Study questions: a nanobody against a RelE/StbE family toxin

The target is a type II toxin-antitoxin system mRNA interferase toxin of the RelE/StbE family, from the Terrabacteria group; the sequence may be one domain of it.

Target sequence: MPSYRSFVFTDTFLDSYTSRDFSAADRARFKRALRLLDEDERHPSLRLHQLQGPLAGVWSVSASDVLRITFERLDGGRKLLGVCSRHYDR

Starting nanobody, numbered sequentially like the target: DVQLQASGGGSVQAGGSLRLSCVASQNISSFRYMGWYRQVPGSQRERVALIVPEIEFYAGSVEGRFTISRDNAKNSIYLQMNNLKPEDSAVYYCRARLRGIYWGQGTQVTVSS

Here is the predicted structure of the unmutated complex.
């Protein structure tokens, strides 16, 4: 059973994850991305990268072509979860 | 307005079990997420367990020992606490997220060595 021990959950993250803007299918994609991130953040499908500019220090992973989860790194390899979002490229 | 009533606390010897209950004044299936928190004097409340759509989460210190569950018919969530340790002694609160954040009254858990 996945334990999600590496994550610190925030109300901001939980509010975004449970937002009505996301379907049950979207949440299943977020759930899969969280499982992968907890197991191996280097999994290729996650496309792990650090954000730039004002969000320096914030990391992003993909849950789909347009779905993202952000986090910040904490001591001991833990991850402070940020938000679930939809991201559209120009 | 949401009211939450937490109960089931008490005193128990180390290794024992307790089951906490939290009854909501309205249908819990409409809540975005719920959870259990605990607080010792002089510290901030800490999250112990969460229940969200499709996922349950636990603090590492209680994983494998505590189980959160939901019974929509009784408008209740539960925290089954097994193999209790003295460091689990705290006031336990249930919390729910709908539009706002709602807290139940605390229920004291005391674990003697």
């Amino acid at each position: 059973m996945p334990s999600y021990r590496s994550f610190v959950f925030t109300d901001t993250f939980l509010d975004s994850y449970t937002s009505r803007d996301f379907s049950a299918a979207d949440r299943a994609r977020f759930k899969r991305a969280l499982r992968l991130l907890d197991e191996d953040e280097r999994h290729p499908s996650l496309r792990l990268h650090q954000l730039q500019g004002p969000l320096a220090g914030v990391w992003s992973v993909s849950a789909s072509d347009v779905l993202r989860i952000t986090f910040e790194r904490l001591d001991g390899g833990r991850k402070l979860l940020g938000v679930c979002s939809r991201h559209y490229d120009r | 307005d949401v009211q939450l009533q937490a109960s089931g606390g008490g005193s128990v010897q180390a290794g024992g079990s307790l089951r906490l209950s939290c009854v909501a004044s309205q249908n819990i299936s409409s809540f975005r997420y719920m959870g259990w928190y605990r607080q010792v004097p002089g510290s901030q409340r800490e999250r112990v367990a969460l229940i969200v759509p499709e996922i349950e989460f636990y603090a590492g210190s209680v994983e494998g020992r505590f189980t959160i569950s939901r019974d929509n018919a009784k408008n209740s969530i539960y925290l089954q606490m097994n193999n209790l340790k003295p460091e689990d002694s705290a006031v336990y609160y249930c919390r729910a997220r709908l539009r706002g954040i709602y807290w139940g009254q605390g229920t004291q858990v005391t674990v003697s060595s």

Every structure and every change in binding described here is computed, by a model that scores predicted interfaces, and none is measured.

Problem: The parent is always the best design so far, and here it is the starting nanobody. Would R32I in CDR1 together with P53Q in CDR2 be a gain or a loss for binding to the target?

Solution: A loss, and a large one, by prediction. In the parent, Arg32 hydrogen-bonds to the backbone of the target's Asp15 and to Thr18, and the backbone of Pro53 hydrogen-bonds to the target's Tyr17. For the mutant, the model cannot place either new side chain with confidence, so there are no new contacts to read. One likely factor is that Ile32 has neither charge nor polar groups to offer an acidic residue. The parent stays as it is.

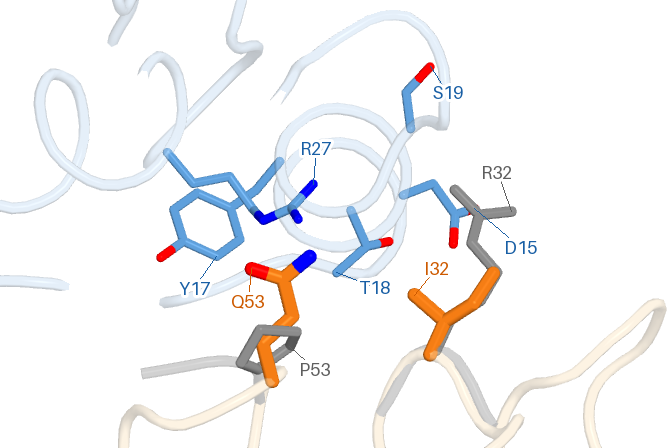
R32I and P53Q laid onto the earlier design's pose, with the old side chains in gray, the new ones in orange and target residues including Asp15, Tyr17 and Thr18 in blue. Throughout, dashed lines are the polar contacts of just the one model drawn; a bond that most other predictions lack is treated as absent in the text.

Problem: Can you tell me, please, whether binding to the target gets worse or better with the F57W, I101Y variant? Position 57 is in CDR2 and position 101 in CDR3.

Solution: Better, most likely, and by a wide margin in the model. Phe57 packs on the target's Tyr4 and Phe9; Trp57 keeps both and adds a hydrogen bond to the backbone of Phe7. Ile101 hardly meets Asp11, whereas Tyr101 packs on it and hydrogen-bonds to Asp15. Both new side chains are aromatic and can also hydrogen-bond, which probably helps, but the two mutations come together and neither can claim the gain. Both are carried into the new parent.

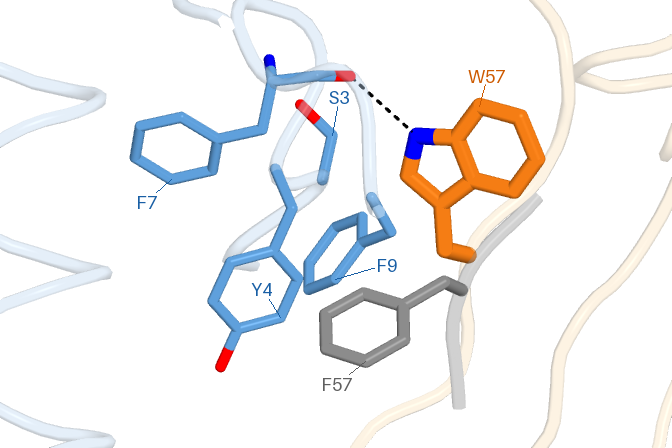
F57W beside the target's Ser3, Tyr4, Phe7 and Phe9.

Problem: If Y33E in CDR1 and Y101A in CDR3 were the only differences from the parent, would binding remain the same?

Solution: No, it would decrease, and the predicted drop is large. Tyr33 packs on the target's Leu14 and hydrogen-bonds to Asp15. Glu33 instead brings a negative charge close to Asp11, and like charges repel, which is a probable part of the trouble. Ala101 is too small to keep Tyr101's contacts with Asp11 and Asp15. Glu63 picks up packing on Ser3, evidently not enough to compensate. The parent is unchanged.

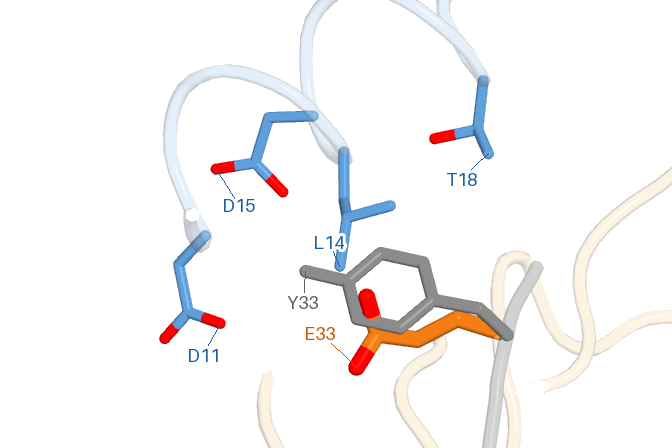
Y33E near the target's Asp11, Leu14, Asp15 and Thr18.

Problem: Up, down, or flat: binding after Y33F in CDR1 and V52A in CDR2?

Solution: Up, according to the model. This is surprising from the contacts alone. Phe33 still packs on the target's Leu14 but, lacking the hydroxyl, gives up the hydrogen bond to Asp15. Ala52 is smaller than Val52, which packs on Leu14 and Tyr17, and now only grazes Leu14. Nearby, Glu54 gains a salt bridge with Lys31, while Ile55 trades packing on Lys31 for packing on Phe9. The new salt bridge may contribute, but the contacts do not settle the matter, and the two mutations are not separated. Both join the parent.

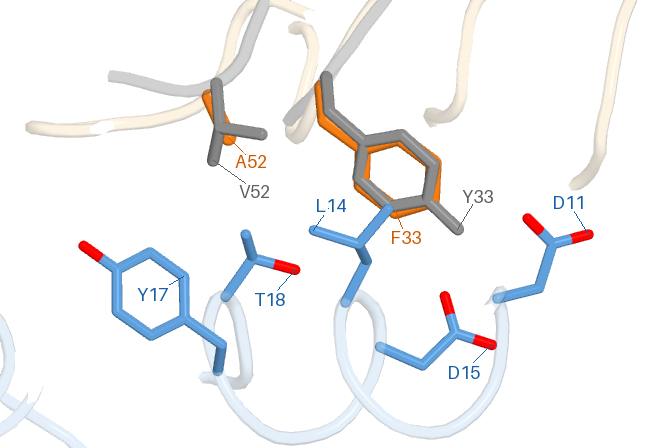
Y33F and V52A near the target's Asp11, Leu14, Asp15, Tyr17 and Thr18.

Problem: Does the triple mutant R32S, I55V, R95K, with one mutation in each CDR, sacrifice binding strength?

Solution: Yes, strength is sacrificed, heavily, in the prediction. Lys95 keeps Arg95's salt bridge with the target's Asp11, and Val55 keeps packing on Phe9 and Tyr17 while adding Tyr4. The visible damage is at position 32: Ser32 still packs on Thr18 but loses the hydrogen bonds to Thr18 and to the backbone of Asp15. Serine is short and uncharged, so it plausibly cannot do arginine's job there, though the other two mutations may share the blame. The parent is kept.

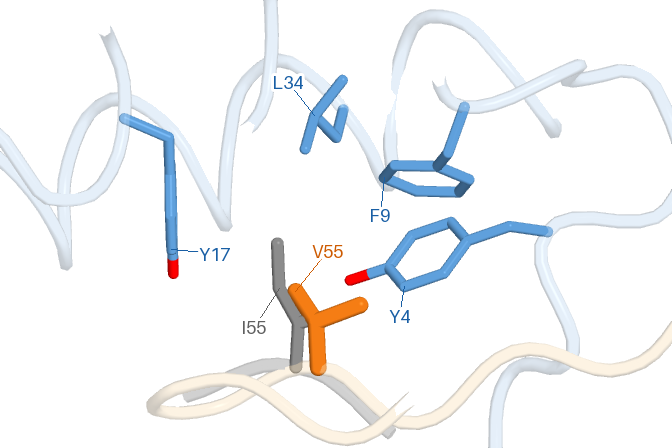
I55V near the target's Tyr4, Phe9, Tyr17 and Leu34.

Problem: Would R32K, I55F and Y101R together be a gain or a loss for binding to the target?

Solution: A loss, and the model expects a large one. Several contacts actually look richer: Phe55 adds packing on the target's Tyr4 and Lys31, and Arg101 forms a salt bridge with Asp11. Against that, Lys32 packs on Asp15 and Thr18 without Arg32's hydrogen bonds, Arg101 lacks Tyr101's hydrogen bond to Asp15, Arg47 loses its hydrogen bond to the backbone of Phe9, and Leu50 no longer packs on Phe9. These losses may outweigh the gains, but no single mutation can be blamed. The parent stands.

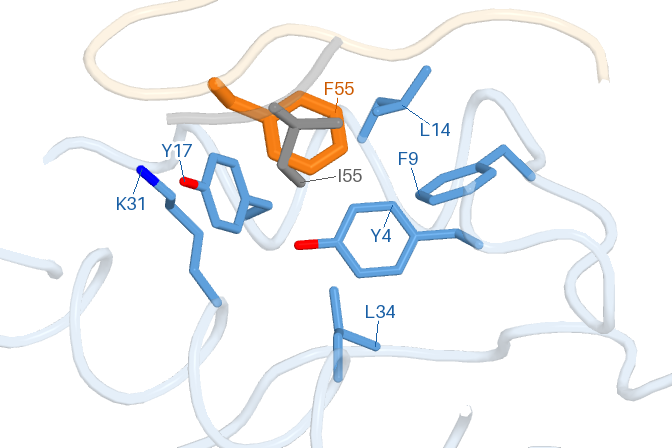
I55F near the target's Tyr4, Phe9, Leu14, Tyr17, Lys31 and Leu34.

Problem: Can you tell me, please, whether binding to the target gets worse or better with the R32K, P53R, Y58T variant? Positions 53 and 58 are both in CDR2.

Solution: Better, most likely, in the model's view. R32K returns from the previous mutant in different company. Here Lys32 hydrogen-bonds to the backbone of the target's Asp15 and forms a salt bridge with it, a natural match of opposite charges. Arg53 gives up Pro53's backbone hydrogen bond to Tyr17 and packs on Thr18 and Arg27, although its positive charge sits near that of Arg27. Position 58 has no steady target contact before or after. Glu54 gains a hydrogen bond to Tyr17 but loses its salt bridge with Lys31. The credit cannot be divided, and all three mutations enter the parent.

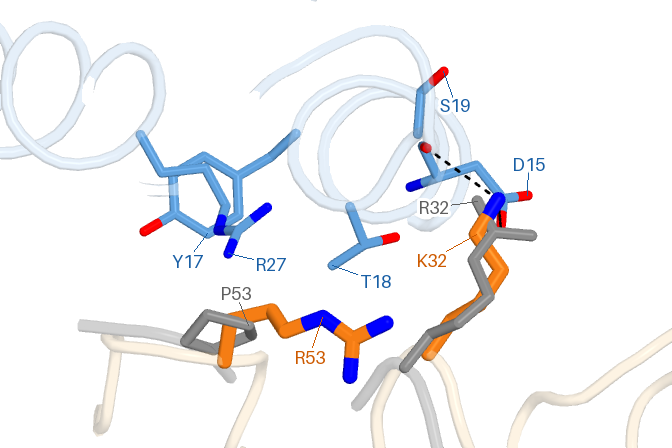
R32K and P53R near the target's Asp15, Tyr17, Thr18, Ser19 and Arg27.

Problem: If E54K, I55K and W57V, all in CDR2, were the only differences from the parent, would binding remain the same?

Solution: No, it would decrease, by a large predicted amount. In the parent, Glu54 forms a salt bridge with the target's Arg27, Ile55 packs on Phe9 and Tyr17, and Trp57 packs on Tyr4 and Phe9. The model finds no trustworthy placement for the three replacements. Lys54 puts a positive charge where the target offers Arg27 and Lys31, a likely source of repulsion, but the separate effects cannot be told apart. The parent remains.

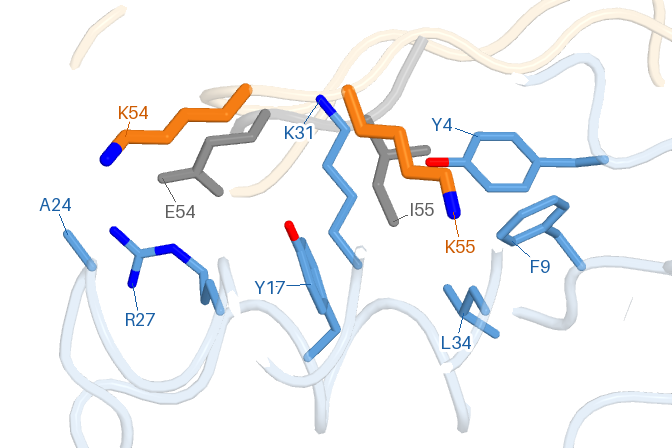
E54K and I55K laid onto the earlier design's pose, near target residues including Phe9, Tyr17, Arg27 and Lys31.

Problem: Up, down, or flat: binding after L50P and R53K in CDR2?

Solution: Down, and far down, the model predicts. The mutated positions themselves give little warning. Pro50 packs on the target's Phe9 and Leu14 just as Leu50 does, and Lys53 still packs on Thr18 and Arg27. The losses appear elsewhere: Glu63, in the framework, no longer packs on Arg5 or forms its salt bridge with it, and Lys32 stops packing on Asp15. Losing an opposite-charge pair may well matter, but the contacts do not show which mutation causes it. The parent is retained.

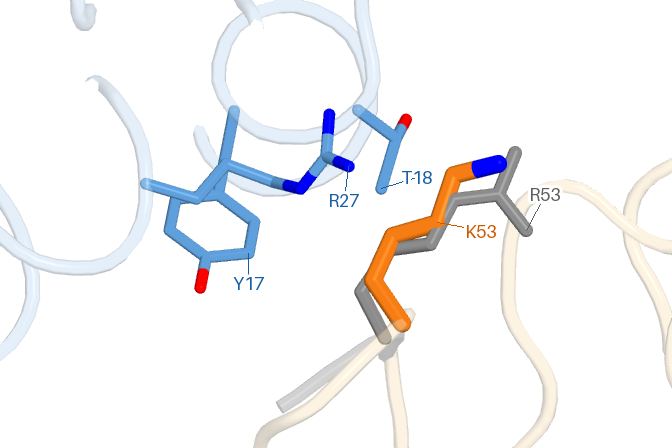
R53K near the target's Tyr17, Thr18 and Arg27.

Problem: Does L50M in CDR2 with Y101L in CDR3 sacrifice binding strength?

Solution: No, strength is preserved, or nearly so, by prediction. Met50 packs on the target's Phe9 and Leu14 as Leu50 does, as one might expect from two nonpolar side chains of similar size. Leu101 is the more instructive half: it only brushes Asp11 and loses Tyr101's hydrogen bond to Asp15, yet the overall result hardly moves. Those Tyr101 contacts may therefore matter less than they appear to. With no improvement, the parent stays.

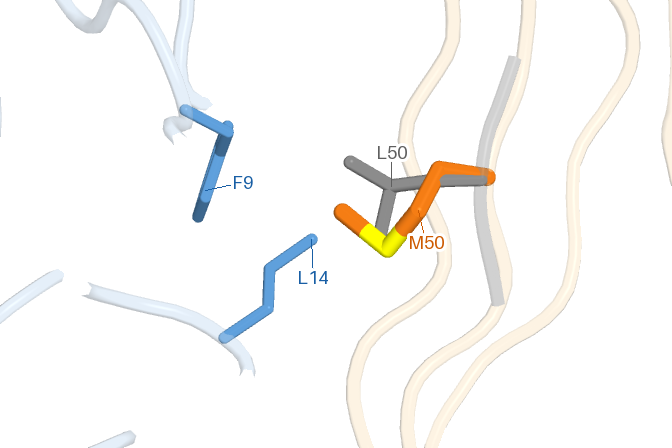
L50M near the target's Phe9 and Leu14.

Problem: Would F33L in CDR1 plus I55W in CDR2 be a gain or a loss for binding to the target?

Solution: A loss, again a large one in the model. Trp55 looks generous, adding packing on the target's Tyr4 and Lys31 and a hydrogen bond to Tyr17. Leu33, however, no longer packs on Asp11 or Asp15, and the neighboring Lys32 loses all its contacts with Asp15, ending up near the like charge of Arg27. Trading an acidic partner for a basic neighbor probably hurts. Which mutation sets this off remains open, and the parent is unchanged.

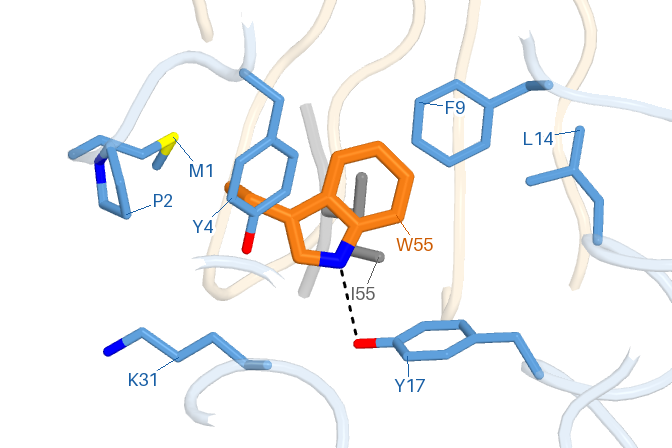
I55W near target residues including Tyr4, Phe9, Tyr17 and Lys31.

Problem: Can you tell me, please, whether binding to the target gets worse or better with the K32H, Y101K variant?

Solution: Worse, most likely, and much worse in the prediction. Lys32's salt bridge and backbone hydrogen bond with the target's Asp15 both vanish, and His32 makes only faint contact with Asp15 and Thr18. Lys101 does form a salt bridge with Asp11, in place of Tyr101's packing there and hydrogen bond to Asp15. Histidine is shorter than lysine and usually carries less positive charge, a plausible reason for the weaker hold at position 32. The parent is kept.

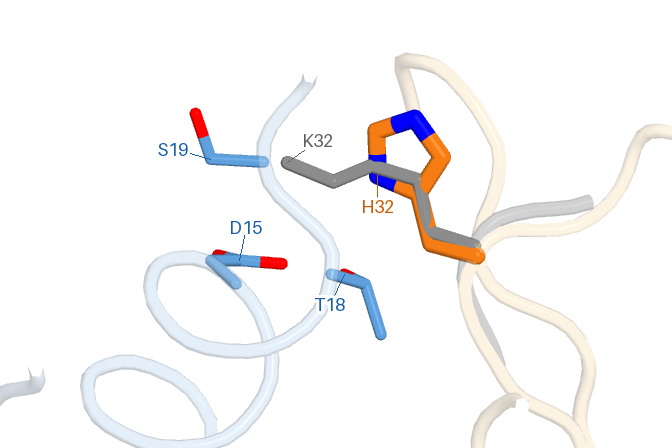
K32H near the target's Asp15, Thr18 and Ser19.

Problem: If R53S in CDR2 and Y101M in CDR3 were the only differences from the parent, would binding remain the same?

Solution: Yes, it would remain about the same, the model suggests. Ser53 gives up packing on the target's Thr18 and Arg27 but packs on Tyr17 and hydrogen-bonds to Arg27. It also removes a positive charge from beside Arg27, which may help to balance the lost packing. Met101, like Leu101 earlier, only skims Asp11, again without a visible overall cost. The parent carries on unaltered.

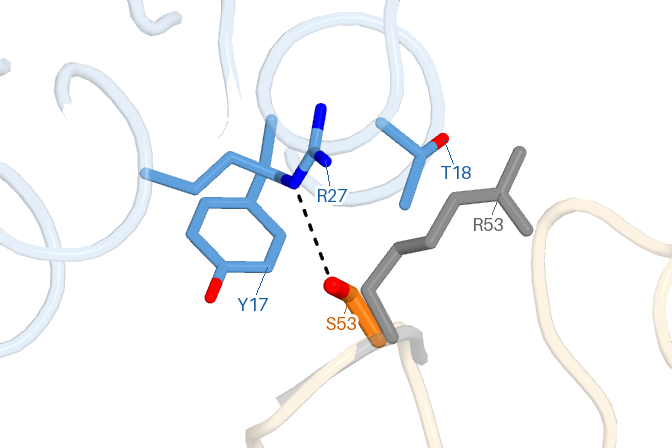
R53S near the target's Tyr17, Thr18 and Arg27.

Problem: Up, down, or flat: binding after F33K in CDR1 and R97H in CDR3?

Solution: Down, by a large predicted margin. Lys33 gains salt bridges with the target's Asp11 and Asp15 and still packs on Leu14, which sounds attractive. But Lys32 loses its hydrogen bond, packing and salt bridge with Asp15, and His97 barely reaches that same residue, where Arg97 has a salt bridge. The new lysine may simply be competing for an acid that is already well served. The two mutations are not separated, and neither is adopted.

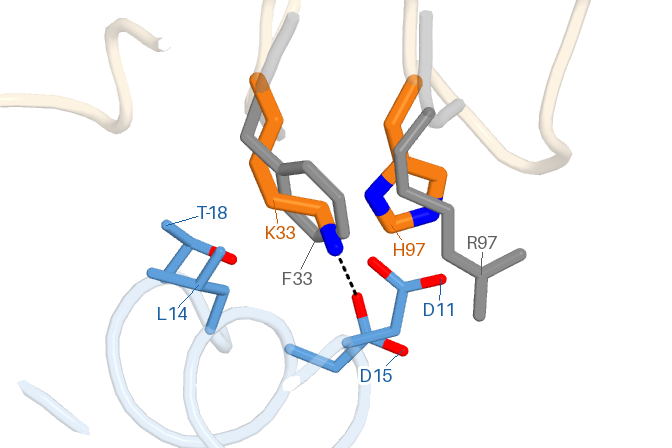
F33K and R97H near the target's Asp11, Leu14, Asp15 and Thr18.

Problem: Does the CDR2 pair R53P and W57F, which restores the starting residue at both positions, sacrifice binding strength?

Solution: Yes, strength is sacrificed, and greatly, in the model. Pro53 recovers its backbone hydrogen bond to the target's Tyr17 and packs on Arg27, but not on Thr18. Phe57 packs on Tyr4 and Phe9, as Trp57 does, with a smaller aromatic surface, which may be part of the cost. Lys32 also stops packing on Asp15, and Glu54 loses its hydrogen bond to Tyr17. The shares of the two mutations are unknown. The parent holds.

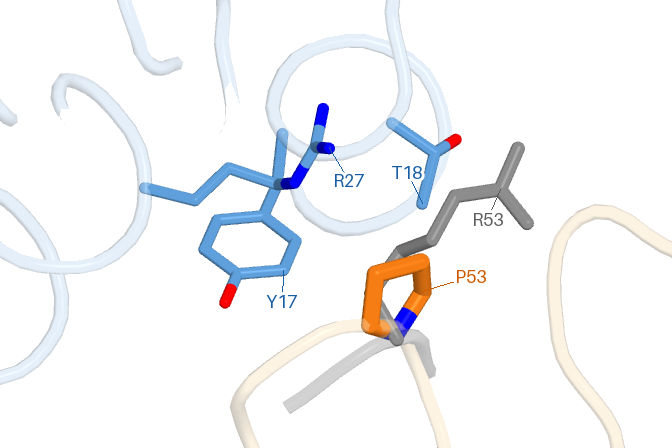
R53P near the target's Tyr17, Thr18 and Arg27.

Problem: Would F33L in CDR1 with Y101H in CDR3 be a gain or a loss for binding to the target?

Solution: A loss, and a large one by prediction. Leu33 packs on the target's Leu14 but not on Asp11 or Asp15, and His101 has only slight contact with Asp15. As in the earlier F33L mutant, Lys32 loses every contact with Asp15. Leucine lacks phenylalanine's aromatic ring, which may matter here, although each F33L mutant also carries a second mutation. The parent is not replaced.

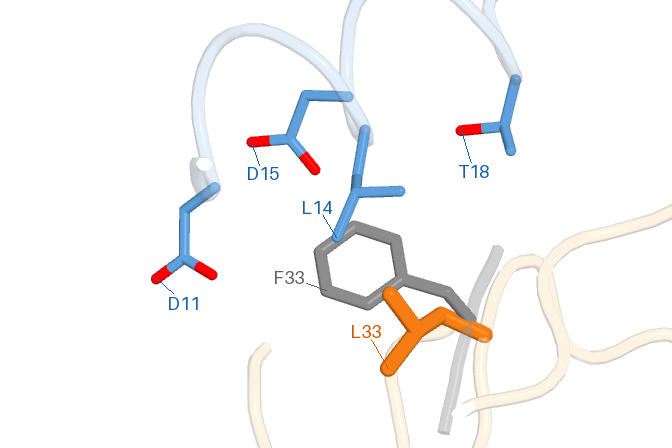
F33L near the target's Asp11, Leu14, Asp15 and Thr18.

Problem: Can you tell me, please, whether binding to the target gets worse or better with the K32L, R95Y, Y101S variant?

Solution: Worse, most likely, and by a lot in the model. The whole predicted pose shifts. Leu32 now lightly touches the target's Thr12 and Val83, Tyr95 its Glu72, and Ser101 its Pro54. Gone are the salt bridges that Lys32 makes with Asp15 and Arg95 with Asp11. Removing two positive charges that face acids is a likely reason the old arrangement is abandoned, though the three mutations cannot be disentangled. The parent stays.

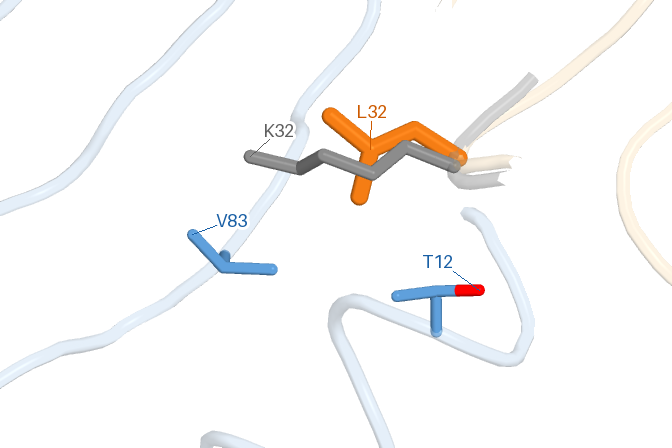
K32L in the new pose, with the old binder laid onto it, near the target's Thr12 and Val83.

Problem: If R53I and W57F, both in CDR2, were the only differences from the parent, would binding remain the same?

Solution: No, it would decrease, with a large predicted drop. Ile53 does well on paper: it packs on the target's Thr18 and Arg27, and its backbone hydrogen-bonds to Tyr17. Phe57 packs on Phe9 but no longer on Tyr4, in keeping with its smaller ring system. Glu54 gains a salt bridge with Lys31 but loses its hydrogen bond to Tyr17. The pattern hints at Trp57's value without isolating it. The parent is unchanged.

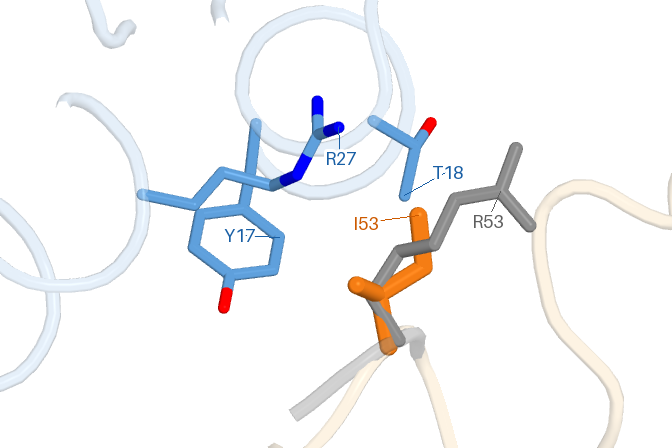
R53I near the target's Tyr17, Thr18 and Arg27.

Problem: Up, down, or flat: binding after K32V, R95Y and Y101N?

Solution: Down, and steeply, the model predicts. It offers no reliable position for any of the three new side chains, so only the parent's contacts can be discussed. Those include Lys32's salt bridge with the target's Asp15 and Arg95's with Asp11. Valine and tyrosine carry no positive charge to replace them, a probable factor, while the part played by Asn101 is unclear. The parent is retained.

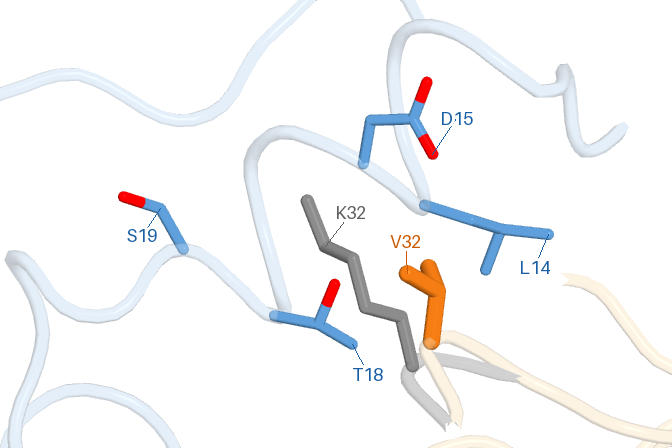
K32V near the target's Leu14, Asp15, Thr18 and Ser19.

The best design overall is therefore the parent that combines F57W, I101Y, Y33F, V52A, R32K, P53R and Y58T, predicted to bind far better than the starting nanobody: DVQLQASGGGSVQAGGSLRLSCVASQNISSFKFMGWYRQVPGSQRERVALIAREIEWTAGSVEGRFTISRDNAKNSIYLQMNNLKPEDSAVYYCRARLRGYYWGQGTQVTVSS

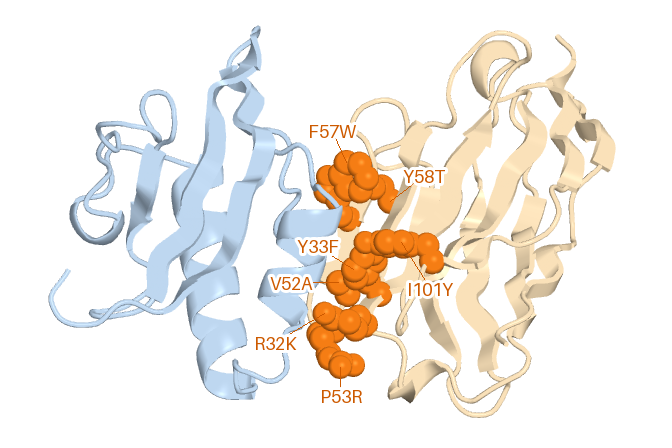
The whole final complex, with the target in pale blue, the binder in pale orange and the side chains that differ from the start as orange spheres.

What does this target want from a binder? The predictions favor positive charge facing its acidic residues Asp11 and Asp15. Lys32 and Arg97 pair with Asp15, and Arg47 and Arg95 with Asp11. Every uncharged or weakly charged replacement tried at position 32 comes with a large predicted loss, always alongside other mutations. Yet extra positive charge is no remedy in itself: lysine at 33 or 101 and arginine at 101 form salt bridges in mutants that still fare far worse. Beside the target's basic residues the need reverses, with Glu54 suiting Arg27 and Lys31, and Glu63 suiting Arg5, though position 63 is never varied.

The greasy contacts favor an aromatic residue at 33, where phenylalanine does best and glutamate, lysine and leucine all appear in much weaker mutants. They also favor tryptophan at 57, against Tyr4 and Phe9, and leucine or methionine at 50. Isoleucine at 55 is best left alone: valine, phenylalanine, tryptophan and lysine all accompany large losses, even where contacts multiply. Position 53 tolerates arginine or serine, and 101 tolerates tyrosine, leucine or methionine. What the predictions advise against is an acid near Asp11, a base in place of Glu54, and judging a mutation by its number of contacts alone. Since most mutations are tried in company, these remain leanings rather than rules.